The starting design was a nanobody modelled against ThiS, a small bacterial sulfur carrier in thiamine biosynthesis. Its CDR2 lay across the target's strands, while CDR3 and the framework held the target's C-terminal tail. All structures, and whether each change helped or hurt binding, were computed predictions that no experiment checked.

Target sequence: MAHITLNGESYECSASTIEELVAEVGASAKAIALAQNTQVVHAKNWAQTPIKENDEIEILQFVGGG

Starting nanobody: EVQLVESGGGLVKPGGSLRLSCAASGFTFSLSAMAWFRQAPGKEREFVSAIFRSGILLYVDSVKGRFTISRDNAKNSLYLQMNSLRAEDTAVYYCAAERTLRSVFDSKSYWGQGTLVTVSS

Computed backbone of the complex, before any changes:
């Protein structure tokens, strides 16, 4: 379990990869962008990108419209 | 009440430039992620560019090197500088904001009314 910052808040992360994290937080269908430690991680790379202790992660969803 | 009001759209020839503005009110602008989307006639709305809360910038590949997103927290404004415009950039451009209150589970998105950009000879 890694202790990370997710969208500016503390989060105890049981996921090992970015893909697992996105699924764990229920954002798999909604997330349009993700950054890890000041770098954008494109969706094609989420499955291979590990999560480490103290990572800073931001997920953007921009859902809806009106 | 949250408001996002886009301006700066218009008719421009291919190769030209436009600067879009989005005036924001009713929320803490500096704590929000901001983005531009666009919707061409008969197509689904597509992502153009975003600024993450941390200031990280992201662009869709088709606009990289031509468009620049920026924000001015003092003026509560988001901008999109569009250079080297092409006919395929013709669309209604929408400003969007996303507030993450306490976690990614509790986010709220807001959208403007859009501003029309037409790139045509």

Numbering is sequential along each chain, and residues are the nanobody's unless assigned to the target. F52 covered target A33, L34, A35, E58 and L60. A35, F37, A96, E98, S109 and W111 surrounded target F62, and E98 hydrogen-bonded to the backbone of target Q61 and F62. Each variant was built on and compared with the reference, the best design up to that point.

S54L with V104P was predicted to bind about as well as the start. L54 traded two hydrogen bonds to target E58 for packing against target E56, and P104 left target V25 and Q61 for target L6 and Y11. A new salt bridge from R53 to target E58 may have offset the losses. Neither mutation was kept.

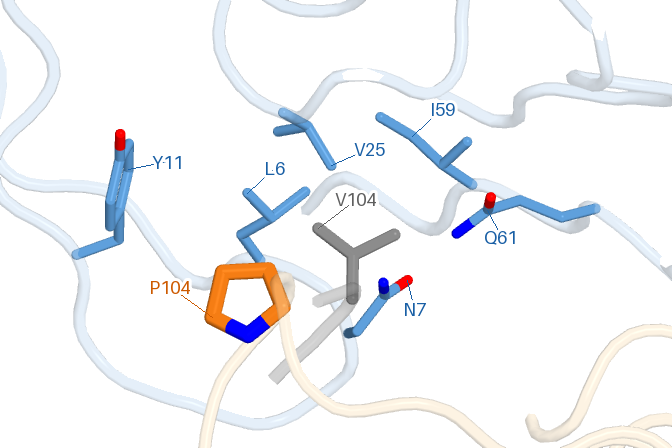
V104P near target L6, Y11 and V25, with the old side chain gray, the new one orange and target residues blue. Only one of the repeated predictions is pictured each time, with dashes for its possible hydrogen bonds; some don't hold up in repeat predictions, and the text doesn't count them.

The variant I56S, R102Y, F105Y was predicted to bind worse. S56 replaced packing on target T38 with a hydrogen bond to its backbone, but neither tyrosine found a lasting partner. Positions 104 and 105 both left target V25, so lost hydrophobic contact was a plausible cause.

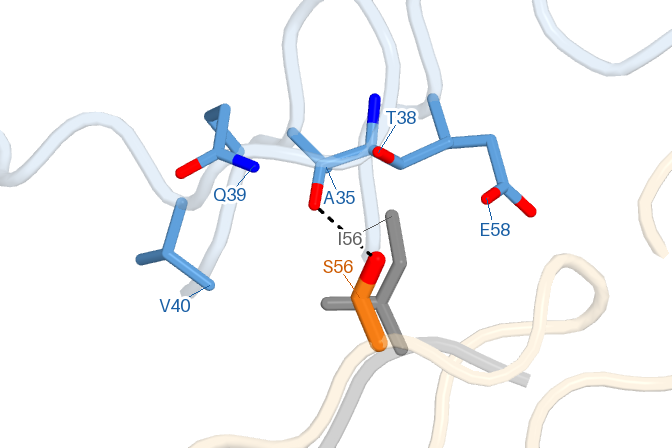
I56S beside target A35, T38 and V40.

F52Y, A96M and A97L together made predicted binding far worse. The complex could not be modelled reliably, leaving the new contacts unknown. Larger side chains may have crowded the target strands under position 52, or target F62 beside position 96.

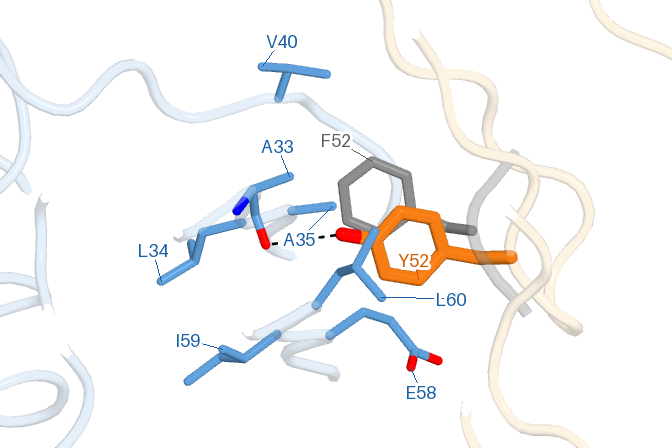
F52Y with target A33, L34, A35 and L60.

With A33Y, L57D and E98F, the nanobody was also predicted to bind far worse, and had no dependable placement. A33 had rested on target L60, where a ring might not fit, and phenylalanine could not supply the glutamate's side-chain hydrogen bonds to the tail.

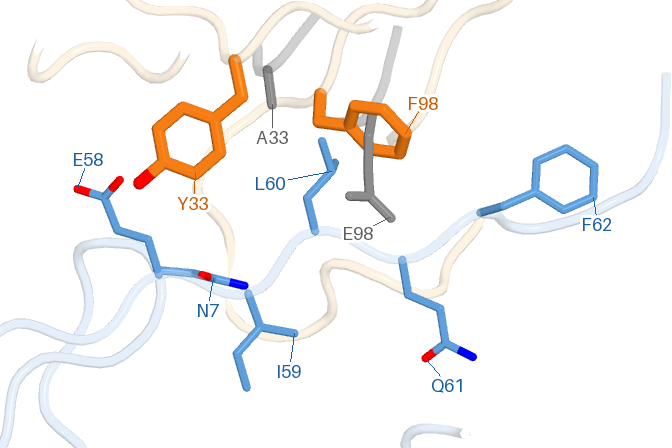
E98F and A33Y near target L60, Q61 and F62.

Combining S54L, I56T and F105M gave a variant predicted to bind better. T56 packed against target A35 and T38 while bonding to the latter's backbone, a double role suited to threonine's methyl and hydroxyl. L54 lay against target E56 and E58, this time retaining its backbone bond, and M105 touched target G26. No single mutation could be credited, and all three entered the reference.

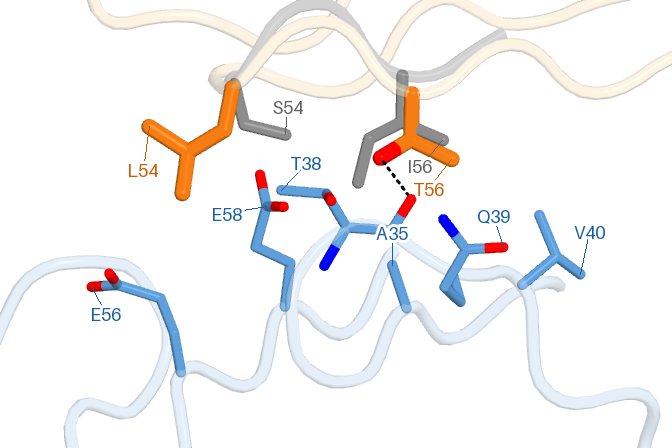
I56T and S54L beside target T38, E56 and E58.

M34L, L54S and V104K led to worse predicted binding. V104 had packed against target V25 and I59 and bonded through its backbone to target Q61, whereas lysine held no stable contact. Its charge probably suited that hydrophobic patch poorly. S54 regained its second bond to target E58, and L34 stayed peripheral.

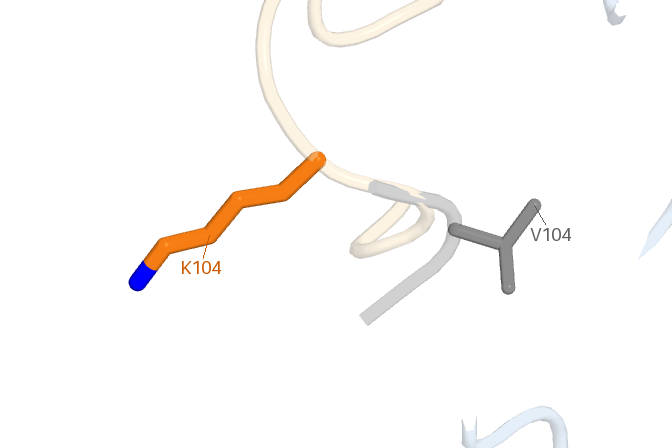
V104K, with the earlier nanobody superimposed on the new pose.

A variant carrying M34L, V104P and S107L was predicted to bind better and became the reference. P104 sat against target L6 and E9, with a backbone hydrogen bond to target N7. L107 packed on target Q61 where serine had hydrogen-bonded, and M105 reached target I59. Since V104P had earlier appeared in a neutral variant, any benefit from it may have depended on its neighbours.

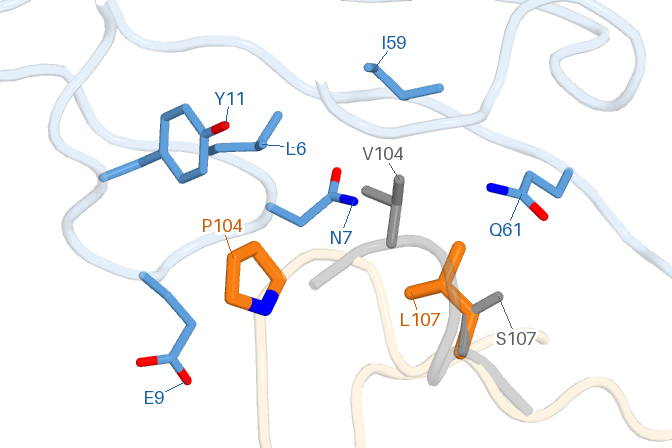
V104P and S107L near target L6, N7, E9 and Q61, with the earlier nanobody superimposed on the new pose.

S32A, L54A and S109T left predicted binding essentially unchanged and were not retained. A54 lost the leucine's packing but preserved the backbone bond to target E58, which also gained a salt bridge from R53. T109 made the same tail contacts as serine, and position 32 remained off the interface. The leucine therefore seemed dispensable here.

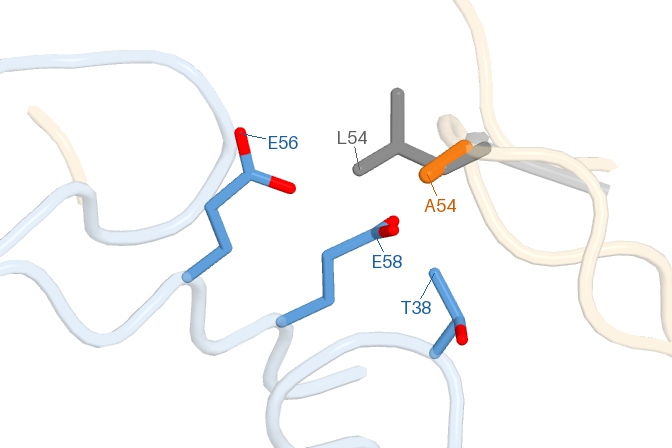
L54A beside target T38, E56 and E58.

The pair T100V and S103G was predicted to bind better, and both were carried forward. Position 100 only grazed target N7 and E9 before and after, and G103 came just within reach of target E9. These contacts did not explain the gain, although glycine might have eased the turn before P104.

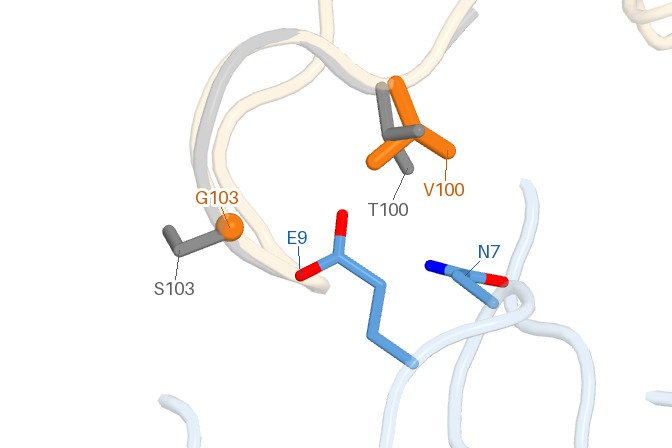
T100V and S103G near target N7 and E9.

Predicted binding was far worse with F52Y, E98V and P104L. No trustworthy pose emerged. The replaced residues had held the target's strands, its tail and the patch around target L6, so three anchors may have been disturbed at once.

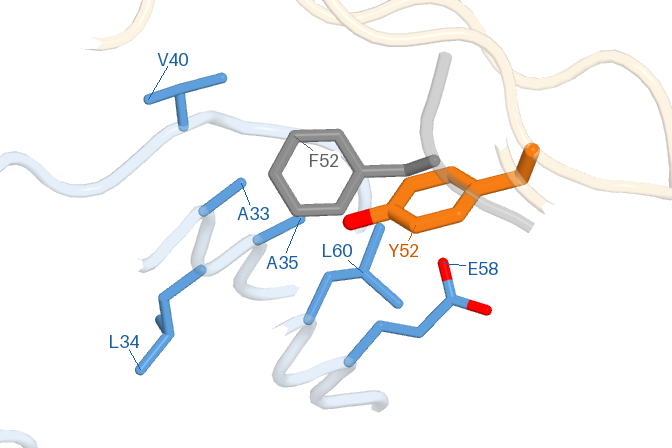
F52Y with target A33, A35, E58 and L60.

F52N plus E98D was likewise predicted to bind far worse, again without a reliable structure. Asparagine lacked the broad ring that had covered the strands. Aspartate conserved the charge but was perhaps too short to reach the backbone of target Q61 and F62.

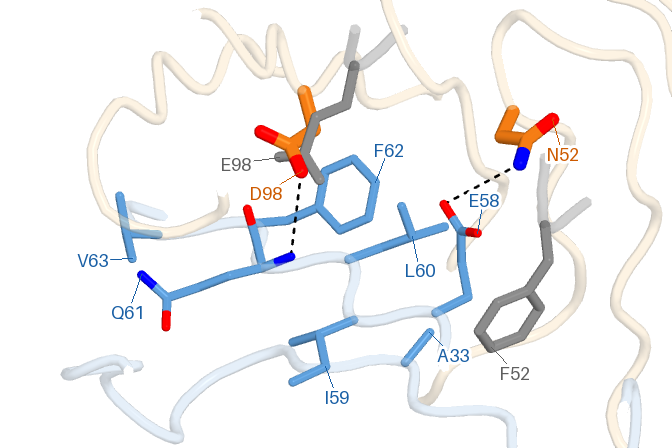
E98D and F52N near target A33, L60, Q61 and F62.

Introducing A33F, G103N and P104L produced much worse predicted binding. F33 reached target E58 and L60, but F37 and F47 came away from target I32, suggesting that the added bulk altered the fit. L104 still touched target L6 but lost target E9 and the bond to target N7, while N103 had no consistent partner.

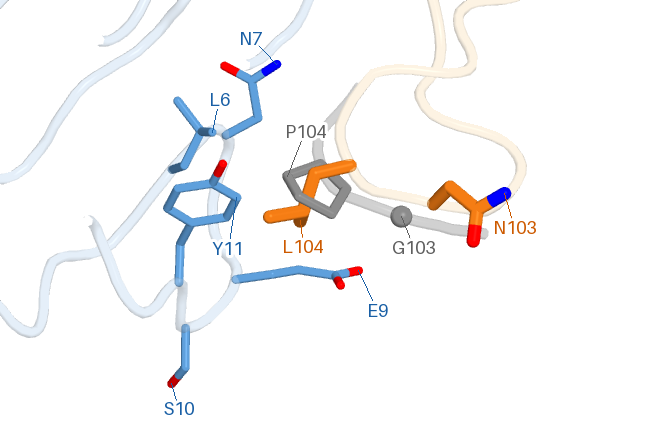
P104L and G103N beside target L6, N7 and E9.

The A33W, F52W, L107S variant was predicted to bind far worse. W33 made several contacts, including a hydrogen bond to target E58, and W52 covered most of the phenylalanine's patch. However, L54 lost its backbone bond to target E58, and S107 let go of target Q61. Two tryptophans may have been too bulky for CDR2 to seat properly.

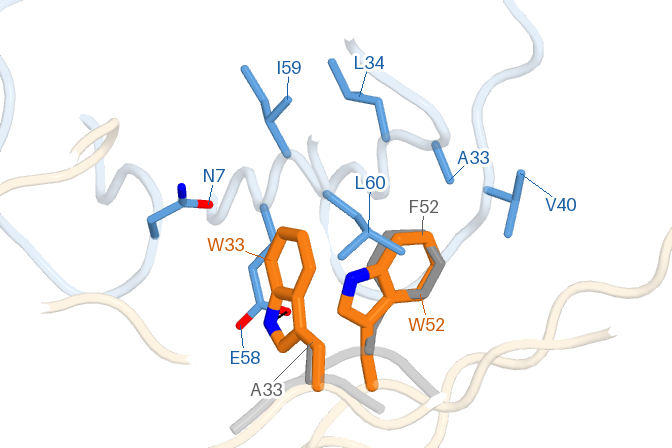
F52W and A33W near target N7, A33, E58 and L60.

For L34F, L54M and E98V, the prediction was much worse binding. V98 still touched target F62 but made neither hydrogen bond to the tail, and the framework lost target I32. These losses seemed likelier causes than M54, which preserved most of the leucine's contacts. F34 did not engage the target.

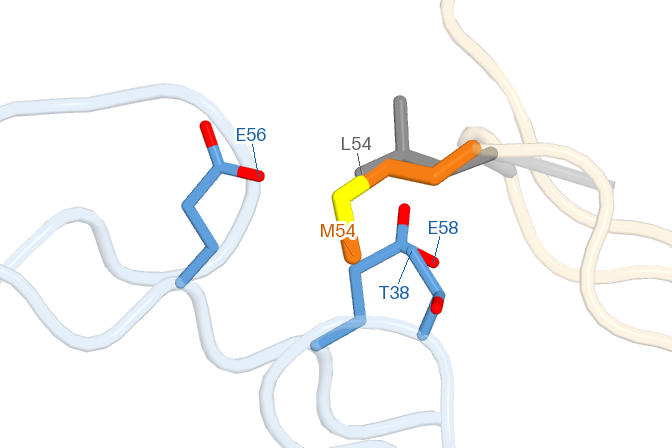
L54M beside target T38, E56 and E58.

L57W, M105V and S109L were together predicted to bind far worse. Methionine had spanned target L6, V25 and I59, of which the shorter valine reached only target V25. L109, lacking a hydroxyl, lost the bond to the backbone of target V63, and W57 merely brushed target V40. New salt bridges from R53 to target E56 and E58 apparently could not compensate.

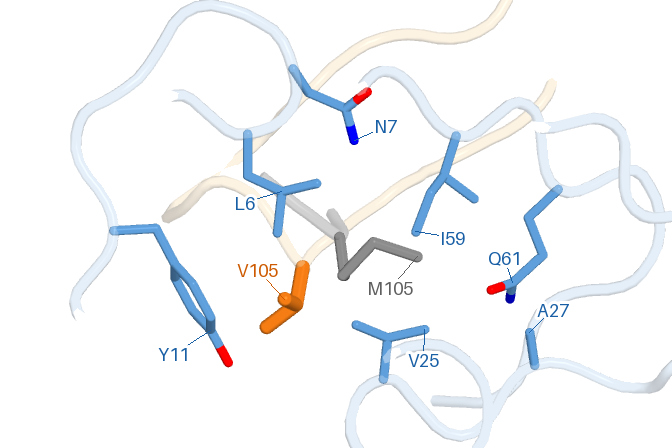
M105V near target L6, V25 and I59.

With L54Y, E98W and M105I, predicted binding became far worse. The nanobody shifted, and W98 lay against target L60 and Q61, bonding to the latter's backbone but losing target F62. Y54 gave up the backbone bond to target E58, and I105 scarcely reached target V25, so the damage appeared to be spread across the interface.

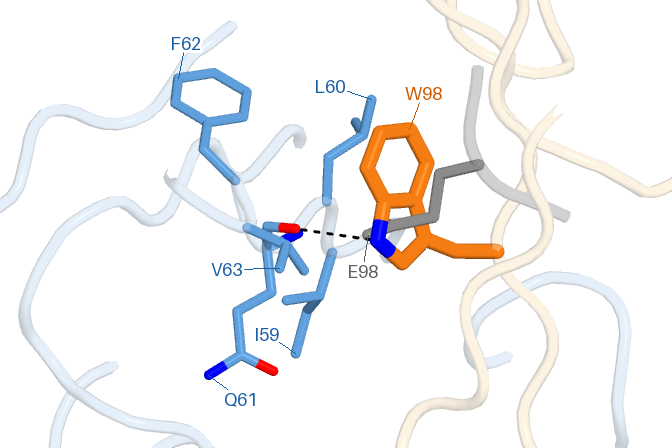
E98W beside target L60, Q61 and F62.

A variant with F52P and A96L was predicted to bind much worse. Proline retained target E58 and L60 but no longer covered target A33, L34 and A35. L96 still met target F62, yet W111 stopped packing against target G64 and G65, as though the larger residue had nudged the tail aside.

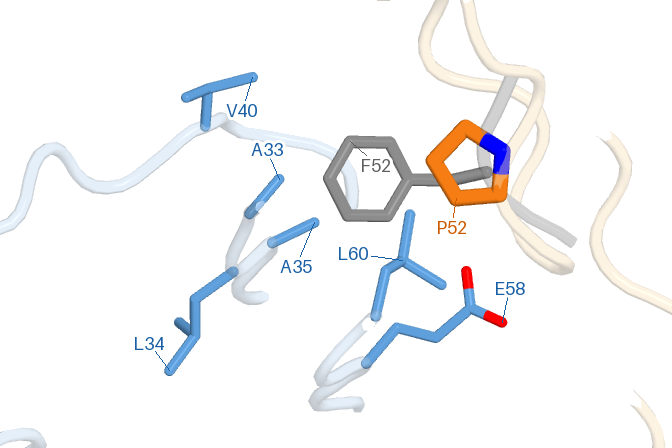
F52P with target A33, L34, A35, E58 and L60.

A33Y, P104H and S109V gave far worse predicted binding. Y33 and H104 both added contacts, including hydrogen bonds to target N7 and the backbone of target L6, respectively. Meanwhile V109 lost the bond to target V63, F37 left target I32 and M105 left target L6. The new contacts were seemingly worth less than the old.

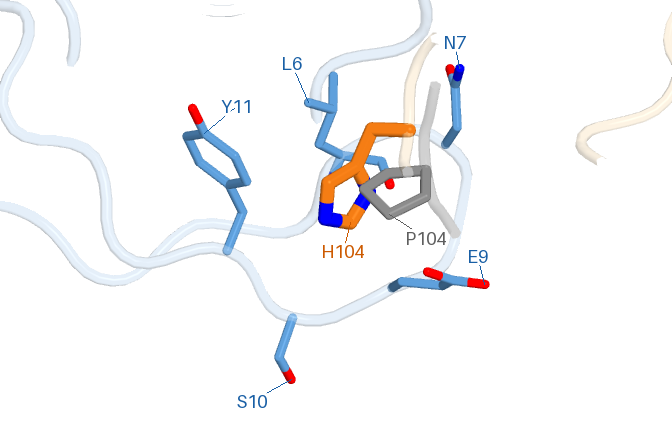
P104H near target L6, N7, E9 and Y11.

L54K with E98Y was predicted to bind far worse. K54 formed a salt bridge with target E56 but lost its packing and the backbone bond to target E58. Y98, like tryptophan before it, held target L60 and Q61 while both it and A35 lost target F62. A large ring here probably distorted the pocket for the tail.

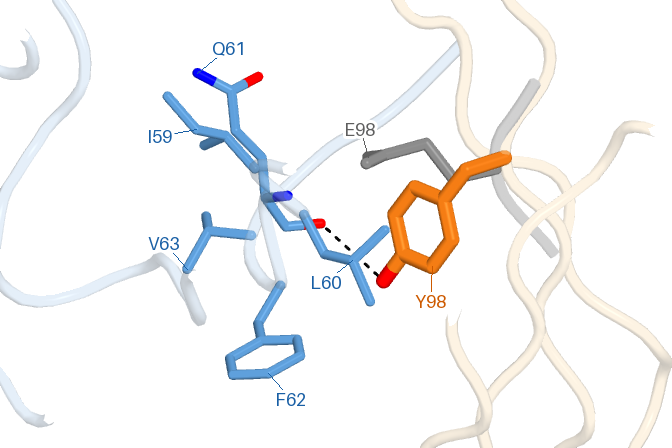
E98Y beside target L60, Q61 and F62.

The best design overall carried M34L, S54L, I56T, T100V, S103G, V104P, F105M and S107L. It was predicted to bind far better than the start, with a confidently modelled interface.

Final nanobody: EVQLVESGGGLVKPGGSLRLSCAASGFTFSLSALAWFRQAPGKEREFVSAIFRLGTLLYVDSVKGRFTISRDNAKNSLYLQMNSLRAEDTAVYYCAAERVLRGPMDLKSYWGQGTLVTVSS

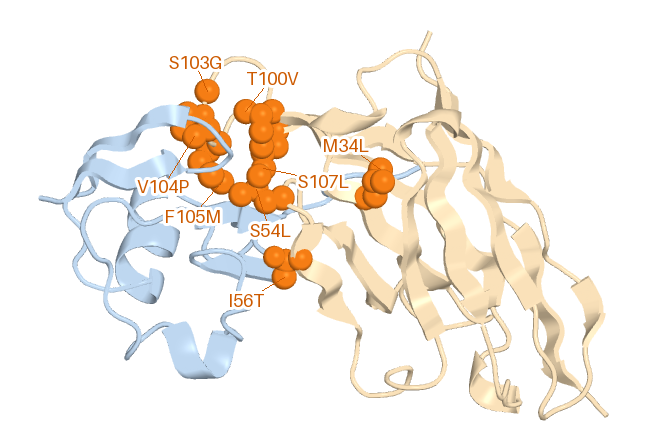
The final complex, with ThiS pale blue, the nanobody pale orange and side chains that differ from the start as orange spheres.

The predictions favored phenylalanine at 52 across the target's strands and glutamate at 98 against the backbone of its tail. Around target F62 they favored small A35 and A96, aromatic F37 and W111, and a hydroxyl at 109 to bond with target V63. In CDR2, the preferred designs had threonine at 56 on target T38 and a backbone bond from 54 to target E58. In CDR3, they had glycine and proline at 103 and 104 near target L6 and E9, a long, flexible methionine at 105 across target L6, V25 and I59, and leucine at 107 on target Q61.

The predictions went against every variant that replaced F52 or E98, put an aromatic ring at 33, enlarged 96, placed lysine at 104 or removed the hydroxyl at 109. Because mutations always came in groups, these preferences were inferred from patterns of contacts and outcomes. Extra bulk or new salt bridges did not appear to make up for a poorer fit around the target's strands and tail.